# Mutating a nanobody against an R3H domain-containing protein

The target was an R3H domain-containing protein from Gongylonema pulchrum, possibly a single domain of it.

Target sequence: MHKNAKDRHMLLQLEEHMIKLVKDPERNSQKFPAMSSYNRMLVHRVAAFFGLDHNVDQNGTAVVVNKTSHTRLFWTCL

Starting nanobody, numbered sequentially along its chain: QVQLQESGGGLVQAGGSLRLSCAASGNIVDLAPMGWYRQAPGKEREFVAAIALTGYAKYADSVKGRFTISRDNAKNTVYLQMNSLKPEDTAVYYCASGMPEYWGQGTQVTVSS

Here is the predicted structure of the unmutated complex.
């Protein structure tokens, strides 16, 4: 219950940032703050859902997402 | 393991309305994007509607303006309100979660002319 509420808050924020990135023709990437390995896993999952590339930075603690030719807002699971 | 169960399907005359419900057995509806897909006999399964965690909704062109997806996180349930139904909307309708991927067993919607 408490864990699910915390994950929901993170997933909402990640989804919002990814949607804003995807919609913005002036931006091609977004760097997220350094975070736990669990929260980085959430970033990777949401980025994959939007067809974004997702890599960690040189320190291995922050995820950078990048637009690709597969990036889109609509559902592609199937 | 999460199970998704659709309900609310049935027989309706063209121009009518139905509301489909998708109840989840686990806490998924407020943690994942949710969607509706449909499959008519002899055809490939096709996208109908989806709703993001933020509430952003997307629709297939064939249903825009007629169908509305919504979610009730307290009830762990997703809805598809279907208005102005047409015979070509006849299909089995499936509820799905986006990540992780789960599928319902489907509910039959039949629209008679």
């Amino acid at each position: 219950m408490h864990k699910n509420a915390k994950d929901r808050h993170m997933l909402l924020q990640l989804e919002e940032h990814m949607i804003k990135l995807v919609k913005d023709p002036e931006r091609n990437s977004q760097k997220f703050p350094a975070m736990s390995s669990y929260n980085r896993m959430l970033v990777h999952r949401v980025a994959a859902f939007f067809g974004l590339d997702h890599n960690v930075d040189q320190n291995g603690t922050a995820v950078v997402v990048n637009k690709t030719s597969h990036t889109r807002l609509f559902w592609t699971c199937l | 393991q999460v199970q998704l169960q659709e309900s609310g399907g049935g027989l309706v005359q063209a121009g009518g309305s139905l509301r489909l419900s998708c109840a989840a057995s686990g806490n998924i509806v407020d943690l994942a994007p949710m969607g509706w897909y449909r499959q008519a006999p002899g055809k490939e399964r096709e996208f109908v509607a989806a709703i993001a965690l933020t509430g952003y909704a997307k629709y297939a062109d064939s249903v825009k303006g007629r169908f509305t997806i919504s979610r009730d996180n307290a009830k762990n349930t997703v809805y598809l309100q279907m208005n102005s139904l047409k015979p070509e909307d006849t299909a089995v309708y499936y509820c799905a979660s986006g990540m992780p991927e789960y599928w319902g067993q489907g509910t039959q919607v039949t629209v008679s002319s």

All structures and binding outcomes here were predicted by computation, and none was measured in an experiment.

1. The binder was changed by D30E in CDR1, with no net effect on predicted binding. Aspartate had rested against target R8 and made a backbone hydrogen bond to it. Glutamate kept these contacts and added a salt bridge to the same arginine. Charged groups must shed water to pair, which may explain why the bridge brought no benefit. The starting design remained the baseline.

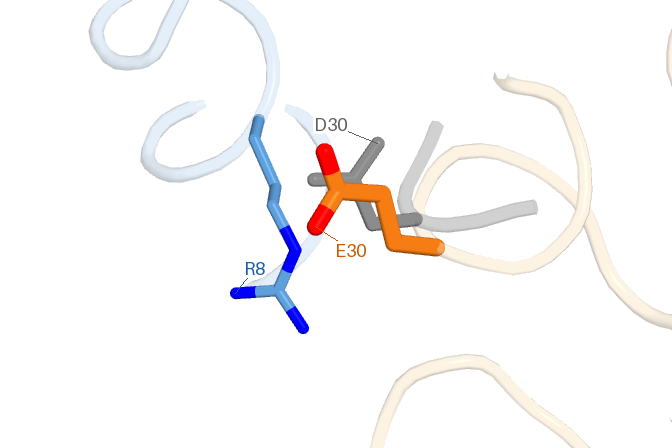
D30E beside target R8, with the old side chain in gray, the new one in orange and the target in blue. Each close-up shows one of several predicted models, with close polar atoms joined by dashes; the discussion ignores those that don't recur across predictions.

2. The L31D variant, also in CDR1, was set against the baseline, and its predicted binding was inferior. Leucine had lain against target R8, whereas the aspartate variant could not be placed reliably on the target. An acid might seem a natural partner for arginine, but arginine also has a hydrocarbon stem, which leucine probably suited better. The mutation was dropped.

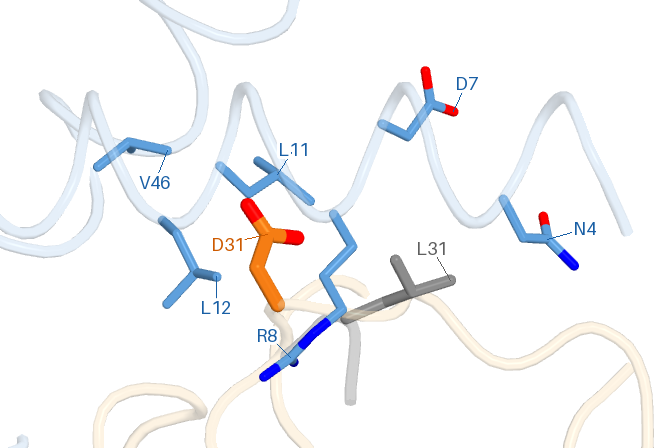
L31D laid onto the earlier design's pose, with target N4, D7, R8, L11, L12 and V46.

3. L53P in CDR2 made predicted binding weaker. Leucine had nestled against L11, L12 and E15 on a target helix, with a backbone hydrogen bond to E15. The variant had no dependable pose. Proline lacks an amide hydrogen and restricts the backbone, so it may have disrupted both the hydrogen bond and the nonpolar fit. Leucine was retained.

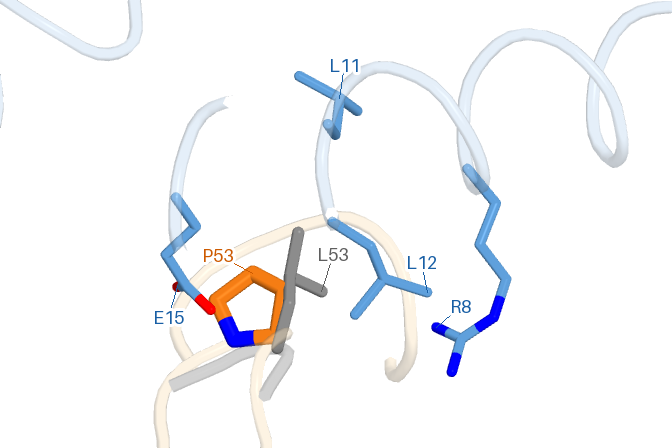
L53P laid onto the earlier design's pose, with target R8, L11, L12 and E15.

4. The CDR1 mutation M34F had no net effect on modelled binding. Methionine had only grazed target W75, and phenylalanine found no lasting partner on the target. Elsewhere, binder T54 lost its contact with target E16 at no apparent cost. Aromatic bulk seemed to offer little where it did not engage the target, and the baseline stood.

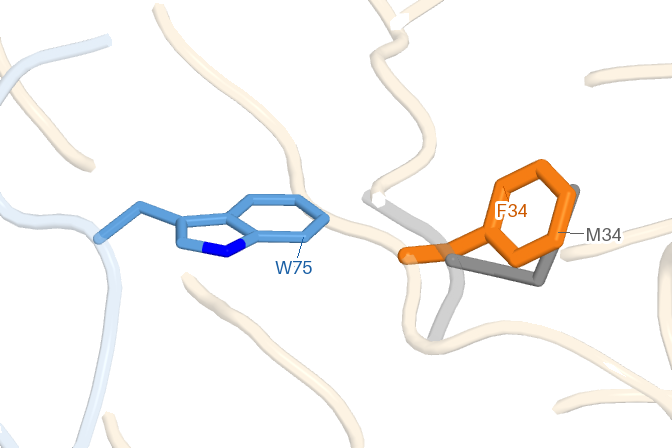
M34F shown with target W75.

5. Compared with the baseline, the N27K variant in CDR1 was superior in predicted binding. Neither asparagine nor lysine made steady contact with the target, but the neighboring contacts changed. Binder I28 now met target D7 and L11, and binder V29 also reached L11. Binder D30 lost its backbone hydrogen bond to target R8, while binder L31 and L53 stopped pressing against target R8 and E15, respectively. The benefit was probably indirect, arising from a loop arrangement that brought I28 and V29 onto the helix. N27K entered the baseline.

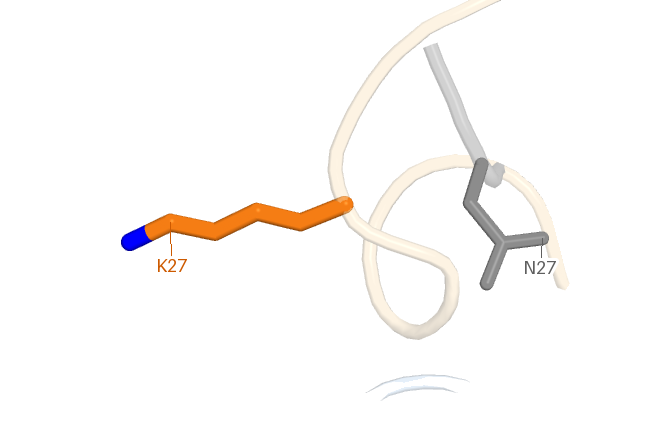
N27K with the old binder laid onto the new pose and no target residue close enough to draw.

6. D30E, now made alongside K27, weakened predicted binding. In this baseline, aspartate formed a salt bridge with target R45, but glutamate lay against target R8 instead. Binder I28 and V29 lost their new contacts with target D7 and L11, while binder L31, L53 and T54 recovered contacts seen in the starting design. The longer acid apparently undid the rearrangement, which would explain why it had been harmless in step 1, before there was one to undo. Aspartate stayed.

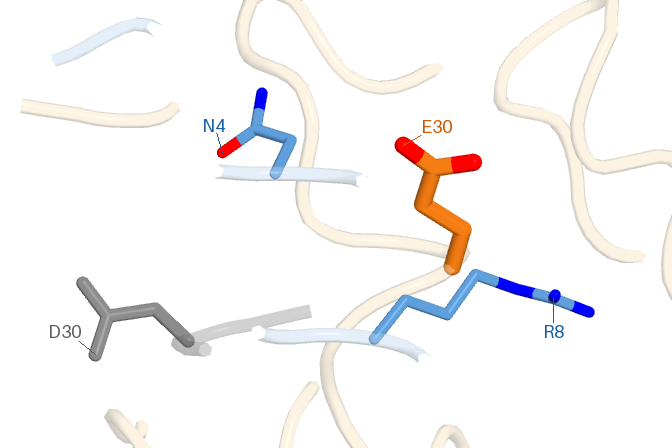
D30E with target N4 and R8, the old binder laid onto the new pose.

7. The binder was changed by P33L in CDR1, and a large enhancement of predicted binding followed. Proline had touched target F49, F74 and W75, and leucine kept F49 and W75. Binder I28 gained packing and a backbone hydrogen bond with target N4, and binder V29 moved from target L11 to M41. The salt bridge from binder D30 to target R45 disappeared, as did the contact of binder A50 with target F74. Leucine may have fitted the aromatic surface better, and removing proline may have let the loop settle. The baseline now carried N27K and P33L.

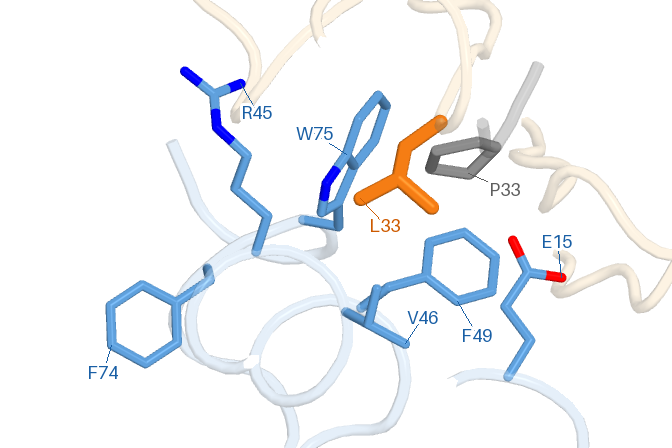
P33L among target E15, R45, V46, F49, F74 and W75.

8. The G35E variant in CDR1 was predicted to be inferior to this baseline in binding. Glycine had been at the very edge of target W75, and glutamate found no stable partner. The pose shifted, and binder L33 lost W75 although binder Y56 gained it. Binder V29 exchanged its packing against target M41 and R45 for a backbone hydrogen bond to R45. There may have been too little room for a side chain here, and the mutation was discarded.

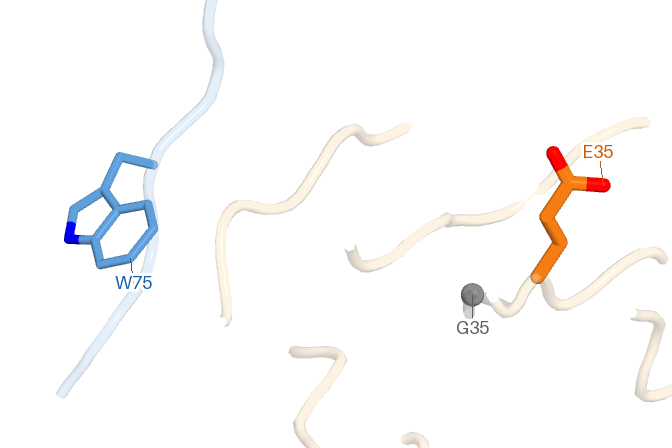
G35E shown with target W75.

9. L33T made computed binding much weaker. Leucine had joined CDR1 to target F49 and W75, and with threonine no trustworthy pose emerged. Threonine is shorter, branches close to the backbone and carries a hydroxyl, so it probably could not cover those aromatic rings as leucine did. This suggested that step 7 had depended on more than removing proline. Leucine was kept.

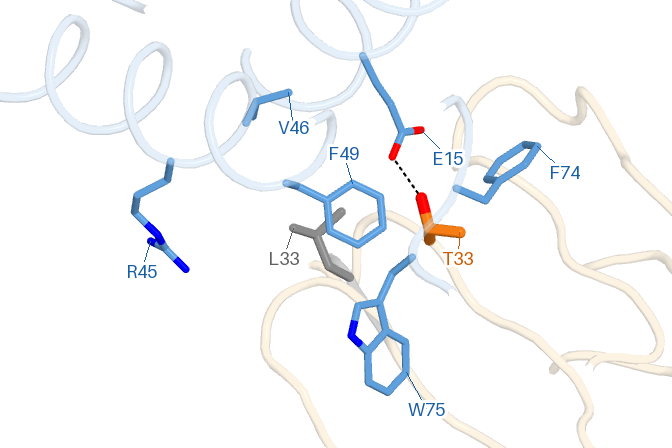
L33T among target E15, R45, V46, F49, F74 and W75.

10. Introducing S97R into CDR3 brought a severe impairment of predicted binding. Serine had made only glancing contact with target W75. The arginine variant's placement was too uncertain for its contacts to be read, but a long, charged side chain may have been hard to accommodate beside the tryptophan. The baseline was unchanged.

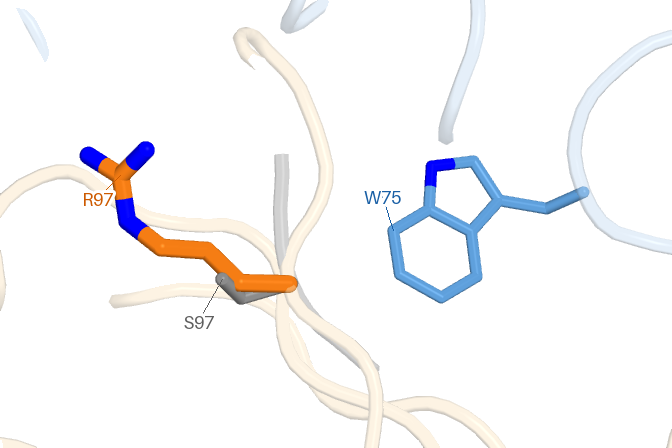
S97R laid onto the earlier design's pose, with target W75.

11. Set against the baseline, the CDR3 variant M99Y was far inferior in modelled binding. Methionine had lain along target R45. Tyrosine kept that contact, hydrogen bonded to the arginine's backbone and reached target A48. Binder D30 regained its salt bridge with target R45, but binder I28 lost its backbone hydrogen bond to target N4. The rigid ring may have disturbed the seating of CDR1, although the contacts did not explain so large a loss. Methionine stayed.

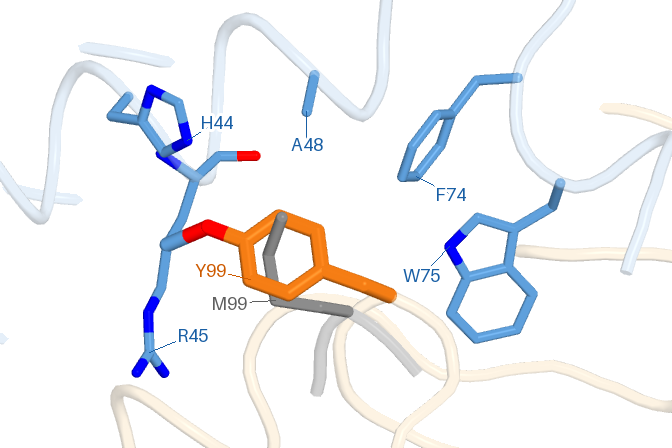
M99Y with target H44, R45, A48, F74 and W75.

12. G35V made predicted binding weaker. Glycine had skimmed target W75, whereas valine held no steady contact. As in step 8, binder L33 lost W75, and binder V29 lost its packing against target M41 and R45, this time while gaining target D7 and the backbone bond to R45. Since an acidic and a nonpolar residue did similar harm, size or backbone freedom probably mattered more than charge. Glycine was retained.

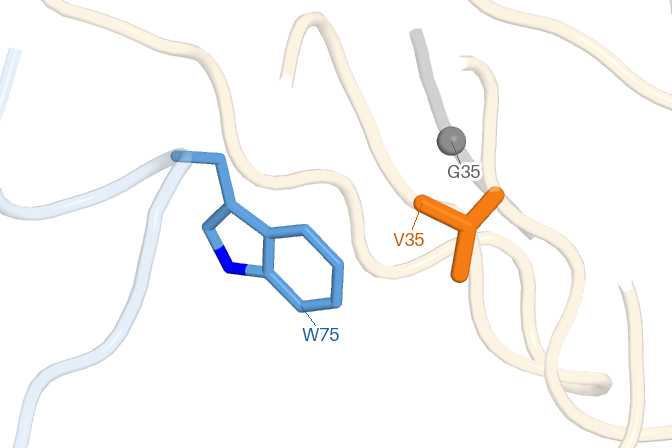
G35V shown with target W75.

13. The binder was changed by K58E in CDR2, and predicted binding was greatly impaired. Lysine had leaned on target F49 and hydrogen bonded to its backbone. Glutamate touched target F74 instead, and binder V29 lost target M41. Lysine can donate a hydrogen bond to a backbone carbonyl, which a carboxylate cannot, so the mutation probably removed an anchor. New polar contacts from binder V29 and D30 to target R45 did not compensate, and lysine stayed.

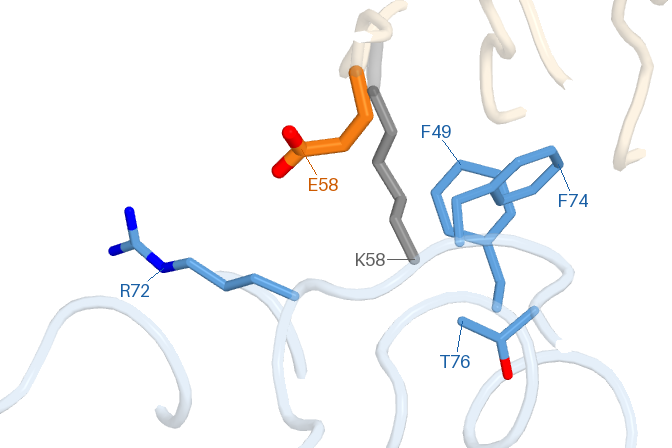
K58E with target F49, R72, F74 and T76.

14. The A96V variant in CDR3 proved far inferior to the baseline in computed binding. Alanine had scarcely reached target W75, while valine sat directly against it. Binder K58 also gained target F74, and binder D30 paired with target R45. These added contacts did not account for the result, though crowding by the branched side chain was one possibility. The mutation was not carried forward.

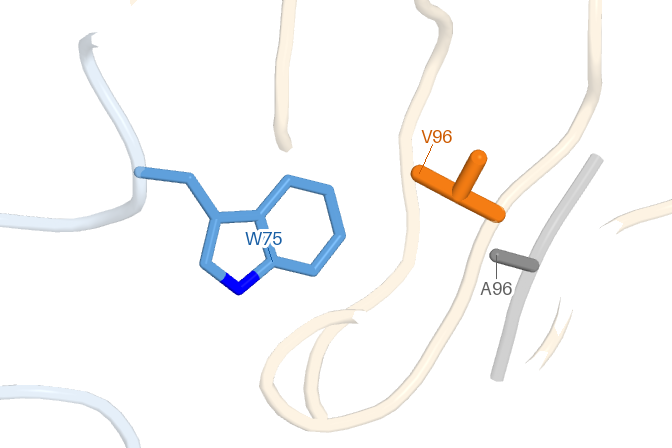
A96V shown with target W75.

15. T54R in CDR2 made predicted binding weaker. Threonine had fitted against target E15, hydrogen bonding to it through both backbone and side chain. Arginine kept the backbone bond, spread across target L12, E15 and E16, and bonded to the backbone of L12, but the side-chain bond to E15 was gone. A short, well-placed hydroxyl apparently suited this acidic patch better than a long cation. Threonine remained.

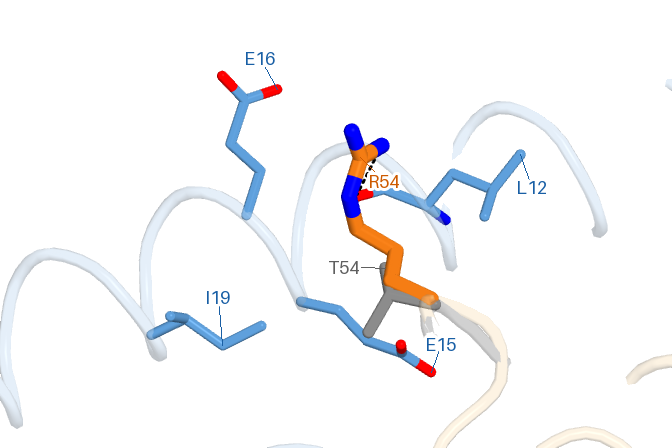
T54R with target L12, E15, E16 and I19.

16. Changing the same position by T54K led to a large impairment of modelled binding. Lysine touched target L12 and E15, kept the backbone bond and formed a salt bridge with target E16. It too lacked threonine's side-chain bond to E15, and the binder's own framework R45 lost contact with target L78. Both basic replacements thus suggested that complementary charge could not substitute for that hydrogen bond. The baseline stood.

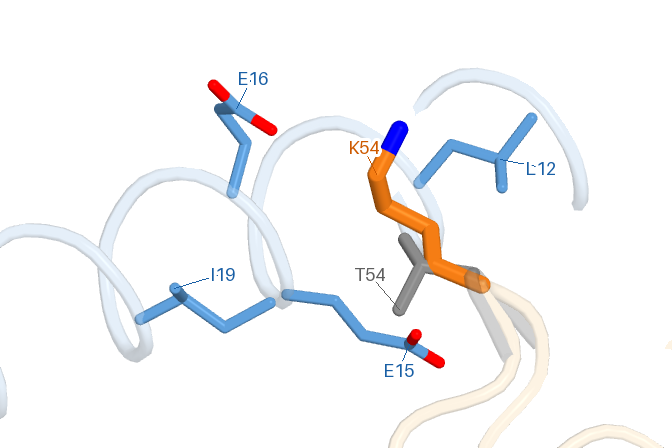
T54K with target L12, E15, E16 and I19.

17. The CDR3 variant G98Y was compared with the baseline, and its predicted binding was inferior. Glycine had lightly brushed target R45 and W75, while tyrosine reached target A48. Binder V29 and D30 gained contacts, but binder I28 lost its backbone bond to target N4 and its packing against D7 and L11. Accommodating the ring seemed to cost CDR1 part of its hold on that helix. Glycine was kept.

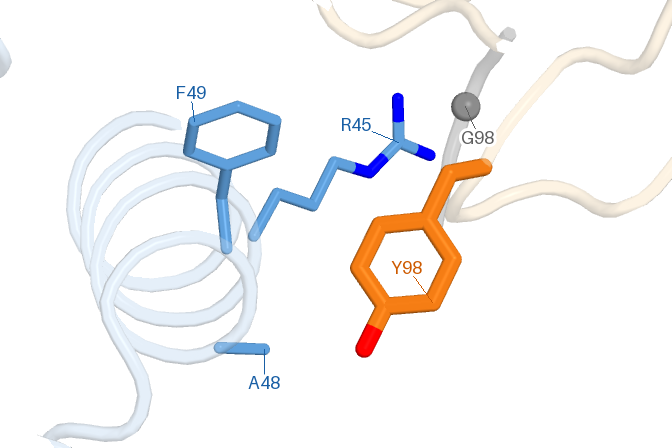
G98Y with target R45, A48 and F49.

18. L33H in CDR1 made predicted binding much weaker. Histidine kept leucine's contact with target F49, added V46 and hydrogen bonded to E15, but it no longer met W75. Binder Y37, A50 and P100 also lost their packing against that tryptophan. Together with proline and threonine, this pointed to a need for a sizeable aliphatic side chain that supported the whole cluster around W75. Leucine stayed.

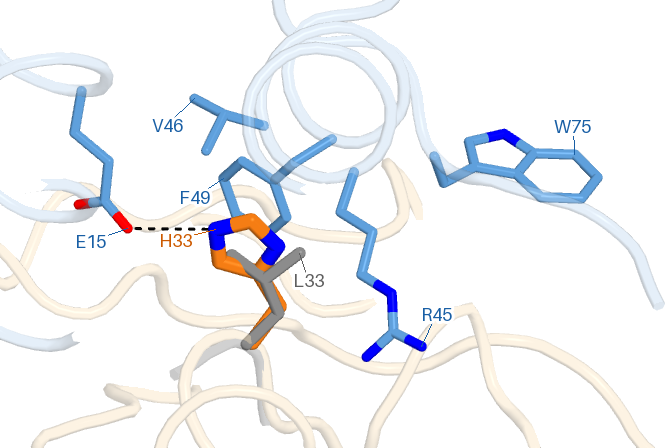
L33H among target E15, R45, V46, F49 and W75.

The best design overall came from step 7 and carried N27K and P33L. Its predicted binding was far better than that of the starting nanobody, and its interface was modelled with moderate confidence.

Final sequence: QVQLQESGGGLVQAGGSLRLSCAASGKIVDLALMGWYRQAPGKEREFVAAIALTGYAKYADSVKGRFTISRDNAKNTVYLQMNSLKPEDTAVYYCASGMPEYWGQGTQVTVSS

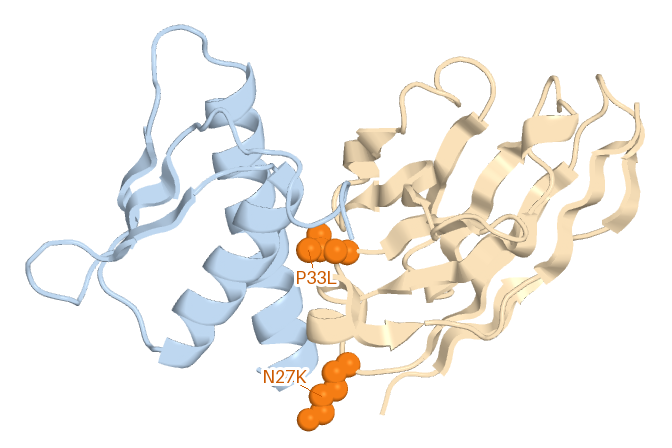
The whole final complex, with the target in pale blue, the binder in pale orange and the side chains changed by N27K and P33L as orange spheres.

For this target, the predictions favored nonpolar coverage of the aromatic surface at F49 and W75. Leucine was the best residue tried at binder position 33, and binder Y37, F47, A50, A52 and P100 shared that surface. In CDR1, the favored arrangement came with lysine at 27 and placed aliphatic I28 against target N4, D7, R8 and L11, and V29 against target M41, L42 and R45. In CDR2, the predictions preferred leucine at 53 against the target helix, threonine at 54 for its hydrogen bonds to target E15, and lysine at 58 for its reach to the backbone of target F49. In CDR3, flexible methionine at 99 suited target R45 better than tyrosine did.

The predictions disfavored larger residues at binder G35, A96, S97 and G98, all bordering target W75. They also went against polar residues at binder position 33, proline at 53, long basic side chains at 54, acids at 31 and 58, and glutamate at 30 once K27 was present. Extra salt bridges were a poor guide, since the one between binder D30 and target R45 returned in many variants with weaker predicted binding. Preserving the fit around the target's aromatic rings and the existing hydrogen bonds appeared to matter more than adding contacts.